# Side-chain edits in a minibinder against a Nocardioides universal stress protein

The target is a universal stress protein from Nocardioides.

Target sequence: MSAGPIVVGWTPDEFGATALERALAEARRRGLGVVTVNVGRGDALVDERFAHLEALDALEAELADSGVEHEVRQAVVPDVPDVAAEILHVANEVDAALVVLGLRRRSPVGKLLVGSVAQRVIRDARCPVIAVKPAEGPGDRAGDGAGDGTGDGVGG

Starting minibinder: SLTPLQIYKIARKALKKALKEAKEEGDKESYEMVKESLKVAKKFIKKIENGEVEDTLEASAAAMSEYERKIMRLAINYAYYDMGAKEIEVPYL

Here is the predicted structure of the unmutated complex.
């Protein structure tokens, strides 16, 4: 049985970009494909984590340029637990060798252990999980707030 | 690379800190989860130190319930995040 692809939880922001870069690097190293999972929550028309037209075209172009076998999957779900469930569903369906997610640089302790999409995926994945923080940007003192947009694969 | 015993001890230290913080913040749900995670880490540290479980990931996974494995994966991720790691690989326990 061949090794399954790497699944990456992706959003059109710095967290998704970081997760994808790491997933592509690993896919090249292992000779594996990548399945990029983009999950919107609530109303896809207003959810910034769900990629439309331009963002989706940019993602497809980046994947096409990567030299890696690739697939994009999109879904819209009601709530945070459902976002993690969708990522896990895809990972289990494709027999993923690895799941890659982006993480916020800072987050409340409780969210790291209980509440985030990334924590739920880490808890329940049936394969290893790589969680990656974006690089520190200039002026990160001003941006050290705990935003919801962290790269847990869905708009972190 | 670190052995499971070393990793679990790192987790224990980070979880003790997290427990204090969750209590101070009044975050009851986080407090209970951290408390349970700390109990699991302490349990397997003791089992390895007593020679009851070998100091390998495979032996740890075999000795843990499914619930304990899930808790330990979260504890490992939290500990490395708390240490400032840029990237964390959480093994499949």
């Amino acid at each position: 049985m061949s090794a399954g692809p790497i699944v990456v939880g992706w959003t059109p922001d710095e967290f998704g970009a970081t997760a994808l870069e790491r997933a592509l690097a690993e896919a090249r190293r292992r000779g594996l494909g990548v399945v990029t999972v983009n999950v919107g929550r609530g109303d896809a028309l207003v959810d910034e984590r769900f990629a439309h037209l331009e963002a989706l075209d940019a993602l497809e172009a980046e994947l096409a340029d990567s030299g890696v076998e690739h697939e994009v999957r999109q879904a819209v779900v009601p709530d945070v637990p459902d976002v993690a469930a969708e990522i896990l569903h895809v990972a289990n369906e494709v027999d993923a060798a690895l799941v890659v997610l982006g993480l916020r640089r800072r987050s409340p302790v409780g969210k790291l252990l209980v509440g985030s999409v990334a924590q739920r995926v880490i808890r329940d994945a049936r394969c290893p999980v790589i969680a990656v923080k974006p690089a520190e940007g200039p002026g990160d003192r001003a941006g050290d707030g705990a935003g919801d947009g962290t790269g847990d694969g869905v708009g972190g | 690379s670190l052995t499971p015993l070393q990793i679990y001890k790192i987790a224990r230290k980070a979880l003790k800190k997290a427990l204090k913080e969750a209590k101070e913040e009044g975050d009851k749900e986080s407090y209970e989860m951290v408390k349970e995670s700390l109990k699991v880490a302490k349990k397997f540290i003791k089992k390895i130190e007593n020679g009851e479980v070998e100091d390998t990931l495979e032996a740890s996974a075999a000795a843990m319930s499914e619930y304990e494995r899930k808790i330990m994966r979260l504890a490992i991720n939290y500990a490395y995040y708390d240490m400032g790691a840029k990237e964390i690989e959480v093994p499949y326990l």

All structures and rankings here are computed rather than measured, so every statement about binding is a prediction.

## K86Y and Y92N

The variant combining K86Y and Y92N ranks lower than the starting design, which serves as the baseline. Both are loop positions: binder Lys86 shares a backbone hydrogen bond with target Lys133, and binder Tyr92 rests against target Arg126, Cys127 and Pro128. The variant has no reliable pose, and the cost cannot be divided between its edits.

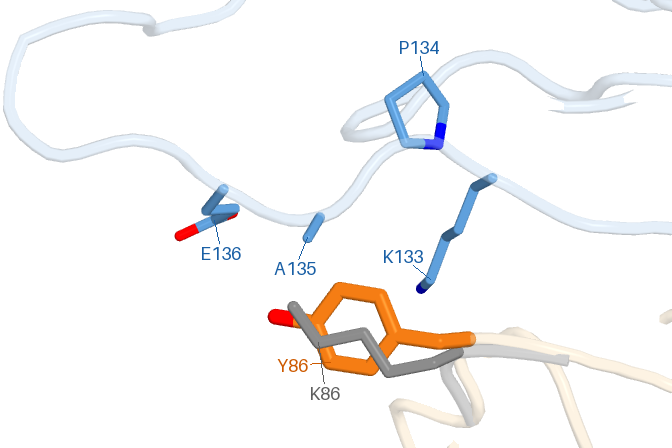
K86Y near target Lys133 and Pro134, with the old side chain in gray, the new one in orange and target residues in blue. Throughout, dashed lines are the polar contacts of just the one model drawn; only those that persist from model to model count as bonds in the text.

## K70Y

K70Y ranks far lower than the baseline. Lys70, in the binder's fourth helix, lies against target Arg123 and forms a salt bridge with target Asp124. Tyrosine lacks the positive charge for that pairing, a likely cause of the drop, although its own contacts remain uncertain.

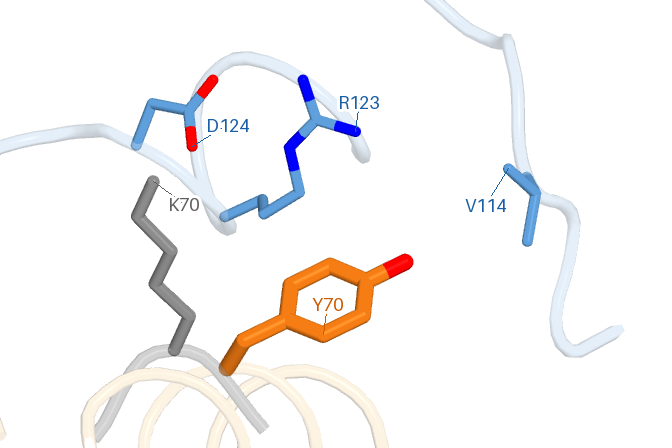
K70Y with target Val114, Arg123 and Asp124.

## A85Q

With A85Q, the design ranks lower. Ala85, in a binder loop, hydrogen-bonds through its backbone to target Lys133. Glutamine could in principle keep that bond, and without a dependable model of the new complex, the contacts leave the result unexplained.

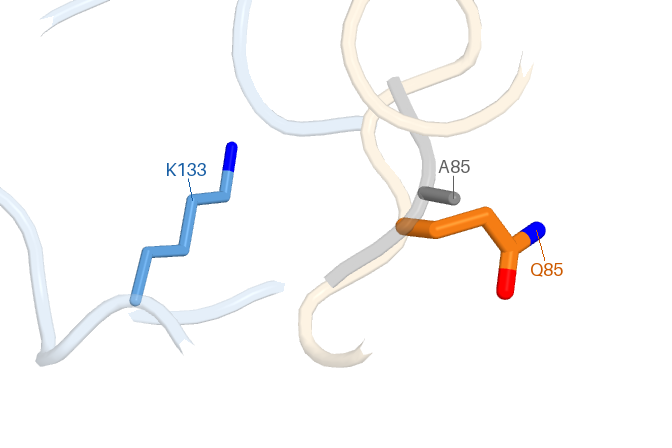
A85Q beside target Lys133.

## Y92L

Y92L also ranks lower. Leucine preserves hydrophobic character where the binder's loop meets target Arg126, Cys127 and Pro128, but the variant cannot be placed with confidence. A flat aromatic ring may cover this stretch of target loop better than a shorter, branched side chain.

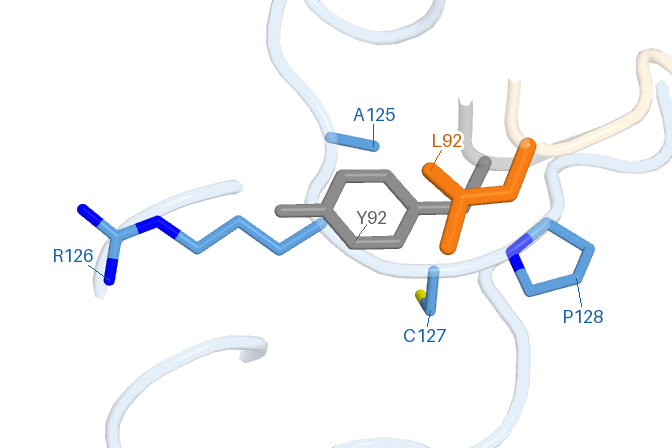
Y92L with target Arg126, Cys127 and Pro128.

## A85Q and I88L

Together, A85Q and I88L rank far lower. Ile88 belongs to the binder's strand and pairs, backbone to backbone, with target Ala131. The fall exceeds that of A85Q alone, suggesting an added cost from I88L, perhaps because β-branched isoleucine favors a strand more than leucine does. No trustworthy pose is available to check this.

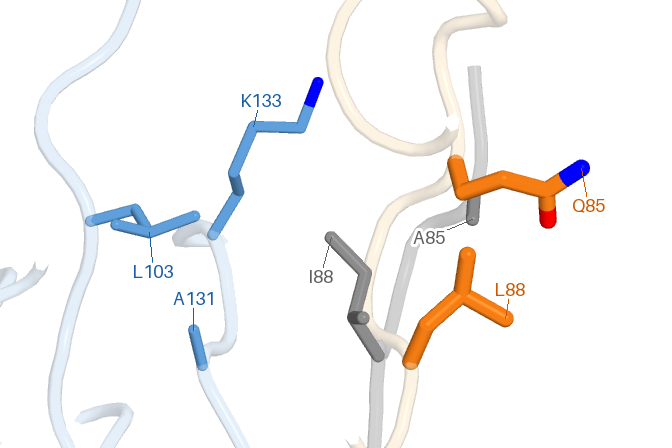
A85Q and I88L with target Leu103, Ala131 and Lys133.

## R73Q

The R73Q variant ranks far lower. From the fourth helix, binder Arg73 donates hydrogen bonds to the backbone of target Ile122 and Arg123, near the end of a helix, where exposed carbonyls typically welcome positive charge. Glutamine is shorter and neutral and probably cannot fill that role, though its placement is unresolved.

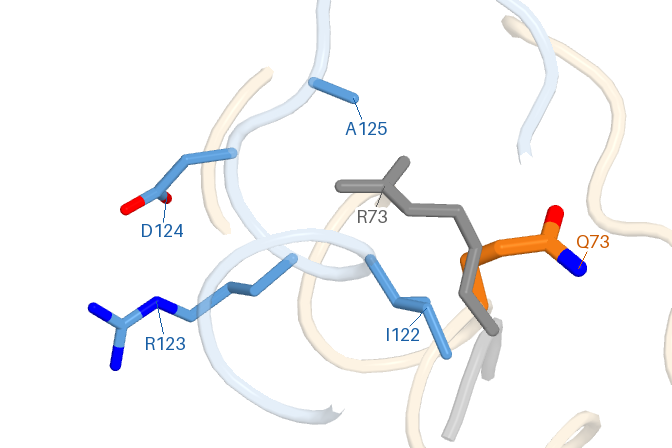
R73Q with target Ile122, Arg123, Asp124 and Ala125.

## E87M and E89T

E87M with E89T ranks far higher and becomes the new baseline. Both edits lie in the binder's strand. Met87 keeps the packing of Glu87 against target Arg22, Ile130 and Val132 while giving up the salt bridge to Arg22, and Thr89 touches target Ile130 as Glu89 does. Methionine plausibly suits this largely nonpolar patch, and threonine favors strands, but neither edit is tested alone.

The whole binder also shifts, which may contribute. Its Lys17 and Glu21 now engage the target loop at Lys111 and Leu112, while its Met33 leaves target Val114 and its Arg73 loses the bond to target Ile122.

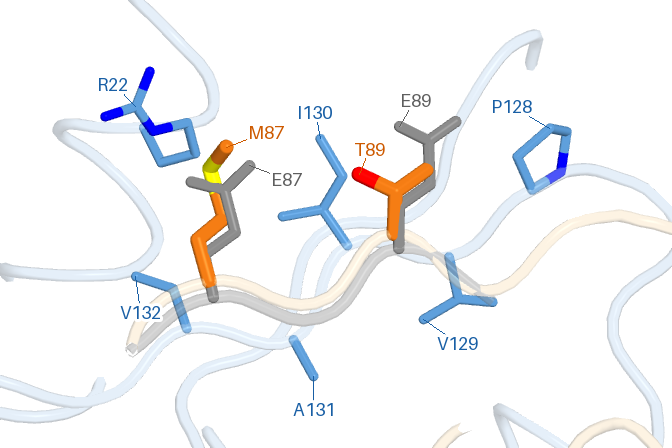
E87M and E89T with target Arg22, Ile130 and Val132.

## Y78M

Against the new baseline, Y78M ranks far lower. Tyr78, in the binder's fourth helix, contacts target Leu113 and Val114 and hydrogen-bonds to target Gln119 and the Val114 backbone. Methionine offers neither ring nor hydroxyl, which may be why no convincing pose emerges.

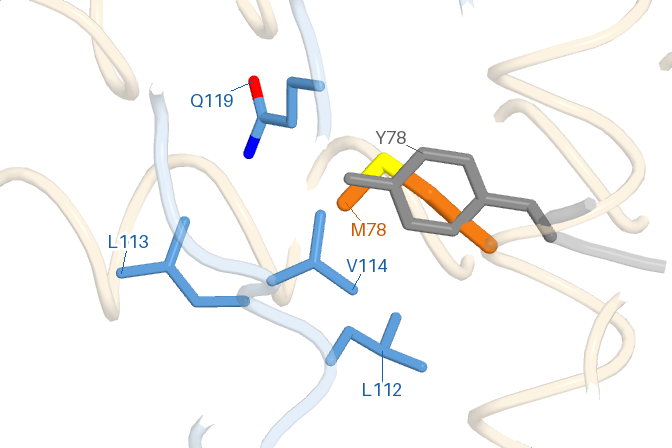
Y78M with target Leu113, Val114 and Gln119.

## M33Q

M33Q ranks far lower as well. Met33, in the binder's second helix, lies along target Gln119 and Arg120, whereas Gln33 only grazes target Gly110, Leu113 and Val114. The binder moves, and its Lys17 and Glu21 lose contacts with the target loop. A nonpolar side chain here appears to help hold the baseline's orientation.

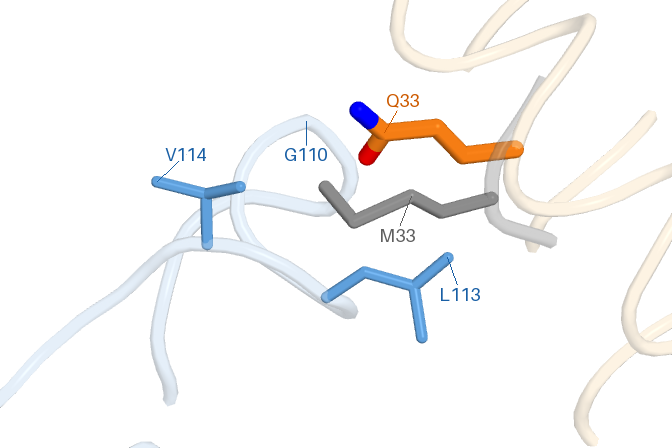
M33Q near target Gly110, Leu113 and Val114, with the old binder superimposed on the new pose.

## L74Y

The design carrying L74Y ranks far lower. Leu74, in the binder's fourth helix, nestles among target Gln119, Ile122 and Arg123. Tyrosine may be too bulky to fit between the two helices, but the predicted complex is too uncertain to show a clash.

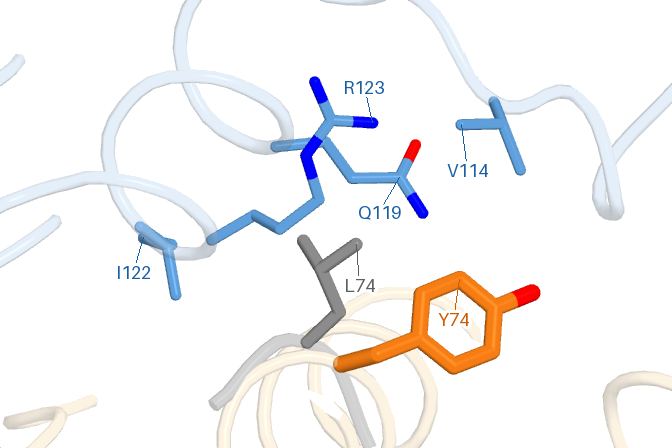
L74Y with target Gln119, Ile122 and Arg123.

## A14I and A18M

A14I and A18M together rank far lower. In the binder's first helix, Ile14 merely brushes target Leu112, as alanine does, and Met18 makes no consistent contact in place of that between Ala18 and target Leu113. The binder shifts, and its Glu21 loses hydrogen bonds to the backbone of both leucines. Added bulk may displace the helix from this loop, though either edit could be responsible.

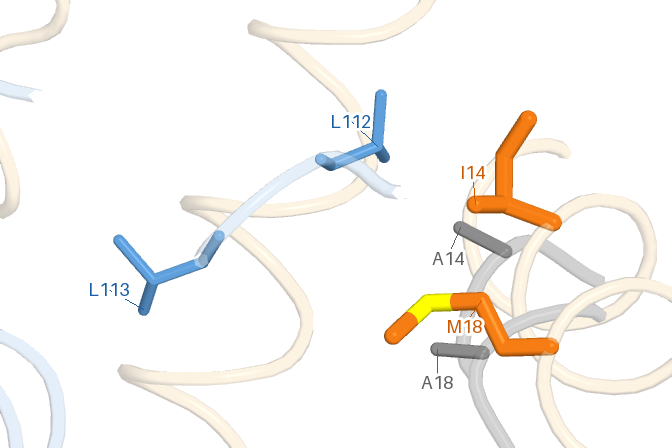
A14I and A18M with target Leu112 and Leu113.

## G84D

G84D ranks far lower. Gly84, in a binder loop, has no persistent target contact, while Asp84 gains a salt bridge to target Lys133. However, the binder repositions, and its Lys17 and Glu21 give up contacts with target Lys111 and Leu112. Those losses, or the loss of glycine's backbone freedom, may outweigh the new charge pair.

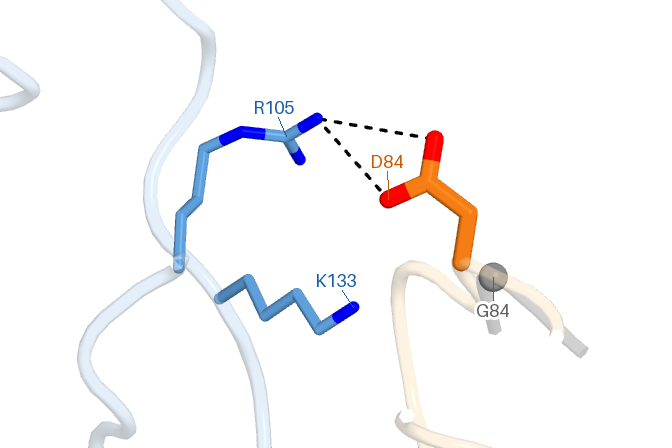
G84D with target Arg105 and Lys133.

## Y92N

On its own, Y92N ranks far lower than the baseline. Binder Tyr92 still covers target Arg126, Cys127 and Pro128, and small, polar asparagine yields no well-defined complex. Taken with Y92L, this suggests that the site prefers a broad ring.

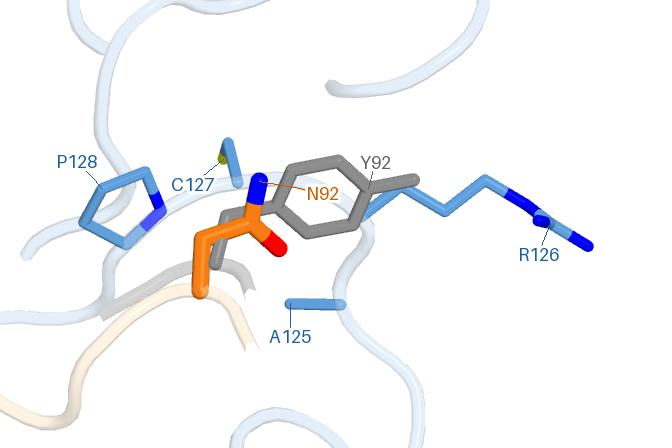
Y92N with target Arg126, Cys127 and Pro128.

## I71Y

I71Y ranks higher and is carried forward. Ile71, in the binder's fourth helix, scarcely reaches target Arg123, whereas Tyr71 both leans on it and hydrogen-bonds to it. Binder Arg73 also regains its bond to the backbone of target Ile122. Tyrosine's longer reach and polar tip seem well matched to arginine's aliphatic stem and charged head.

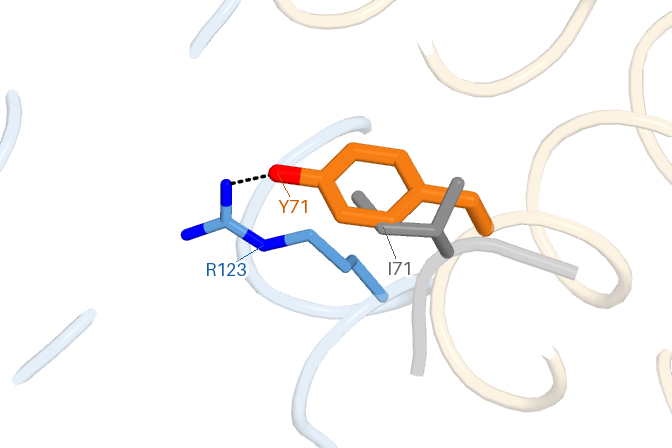
I71Y beside target Arg123.

## N77F

Adding N77F ranks higher again, and the edit is kept. In the binder's fourth helix, Asn77 touches only target Ile122, while Phe77 reaches target Leu103, Val114, Ile122 and Ala131. The ring probably fills a hydrophobic pocket that the amide leaves open. Elsewhere, binder Glu25 gains a salt bridge to target Lys111, binder Asp27 loses one to target Arg106, and binder Tyr78 stops packing against target Val114.

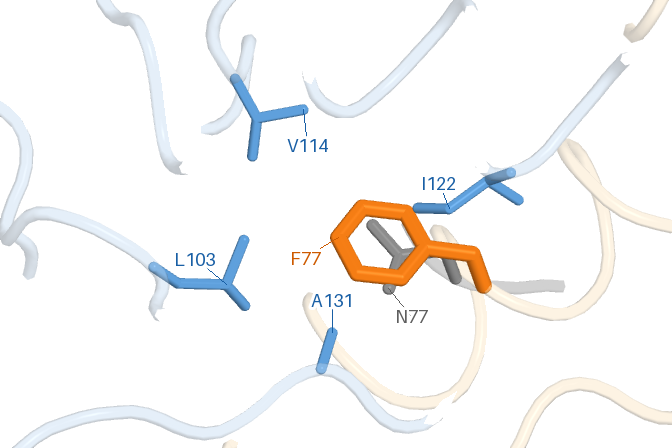
N77F with target Leu103, Val114, Ile122 and Ala131.

## E87M, E89T, I71Y and N77F together

The best design overall carries these four edits and ranks far higher than the start, with a confidently predicted interface.

Final sequence: SLTPLQIYKIARKALKKALKEAKEEGDKESYEMVKESLKVAKKFIKKIENGEVEDTLEASAAAMSEYERKYMRLAIFYAYYDMGAKMITVPYL

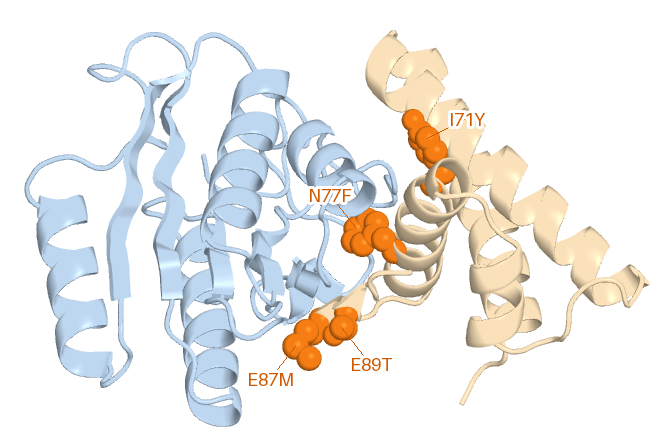
The final complex, with the target in pale blue, the binder in pale orange and side chains that differ from the start as orange spheres.

## What the target wants from a binder

The predictions favor a fourth helix with a nonpolar center and polar anchors. Binder Leu74 and Phe77 cover target Ile122, with the ring extending into the adjoining pocket. Binder Lys70 supplies positive charge for target Asp124, and binder Arg73 bonds to the neighboring target backbone. Tyrosines at binder positions 71 and 78 combine packing with hydrogen bonds, at target Arg123 and Gln119 respectively.

Along the binder's strand, they favor Ile88 in backbone pairing with the target, the uncharged combination of Met87 and Thr89 over target Ile130, and aromatic Tyr92 just beyond. The higher-ranking orientation also keeps binder Met33 on the target helix, and binder Lys17 and Glu21 on the target loop around Leu112.

They disfavor neutralizing binder positions 70 or 73, removing the rings at 78 or 92, placing tyrosine at 74 or glutamine at 33 or 85, and enlarging 14 and 18 together. A salt bridge alone is a poor guide to predicted binding: the variant with Asp84 gains one and ranks far lower, while the variant with Met87 and Thr89 gives one up and ranks far higher.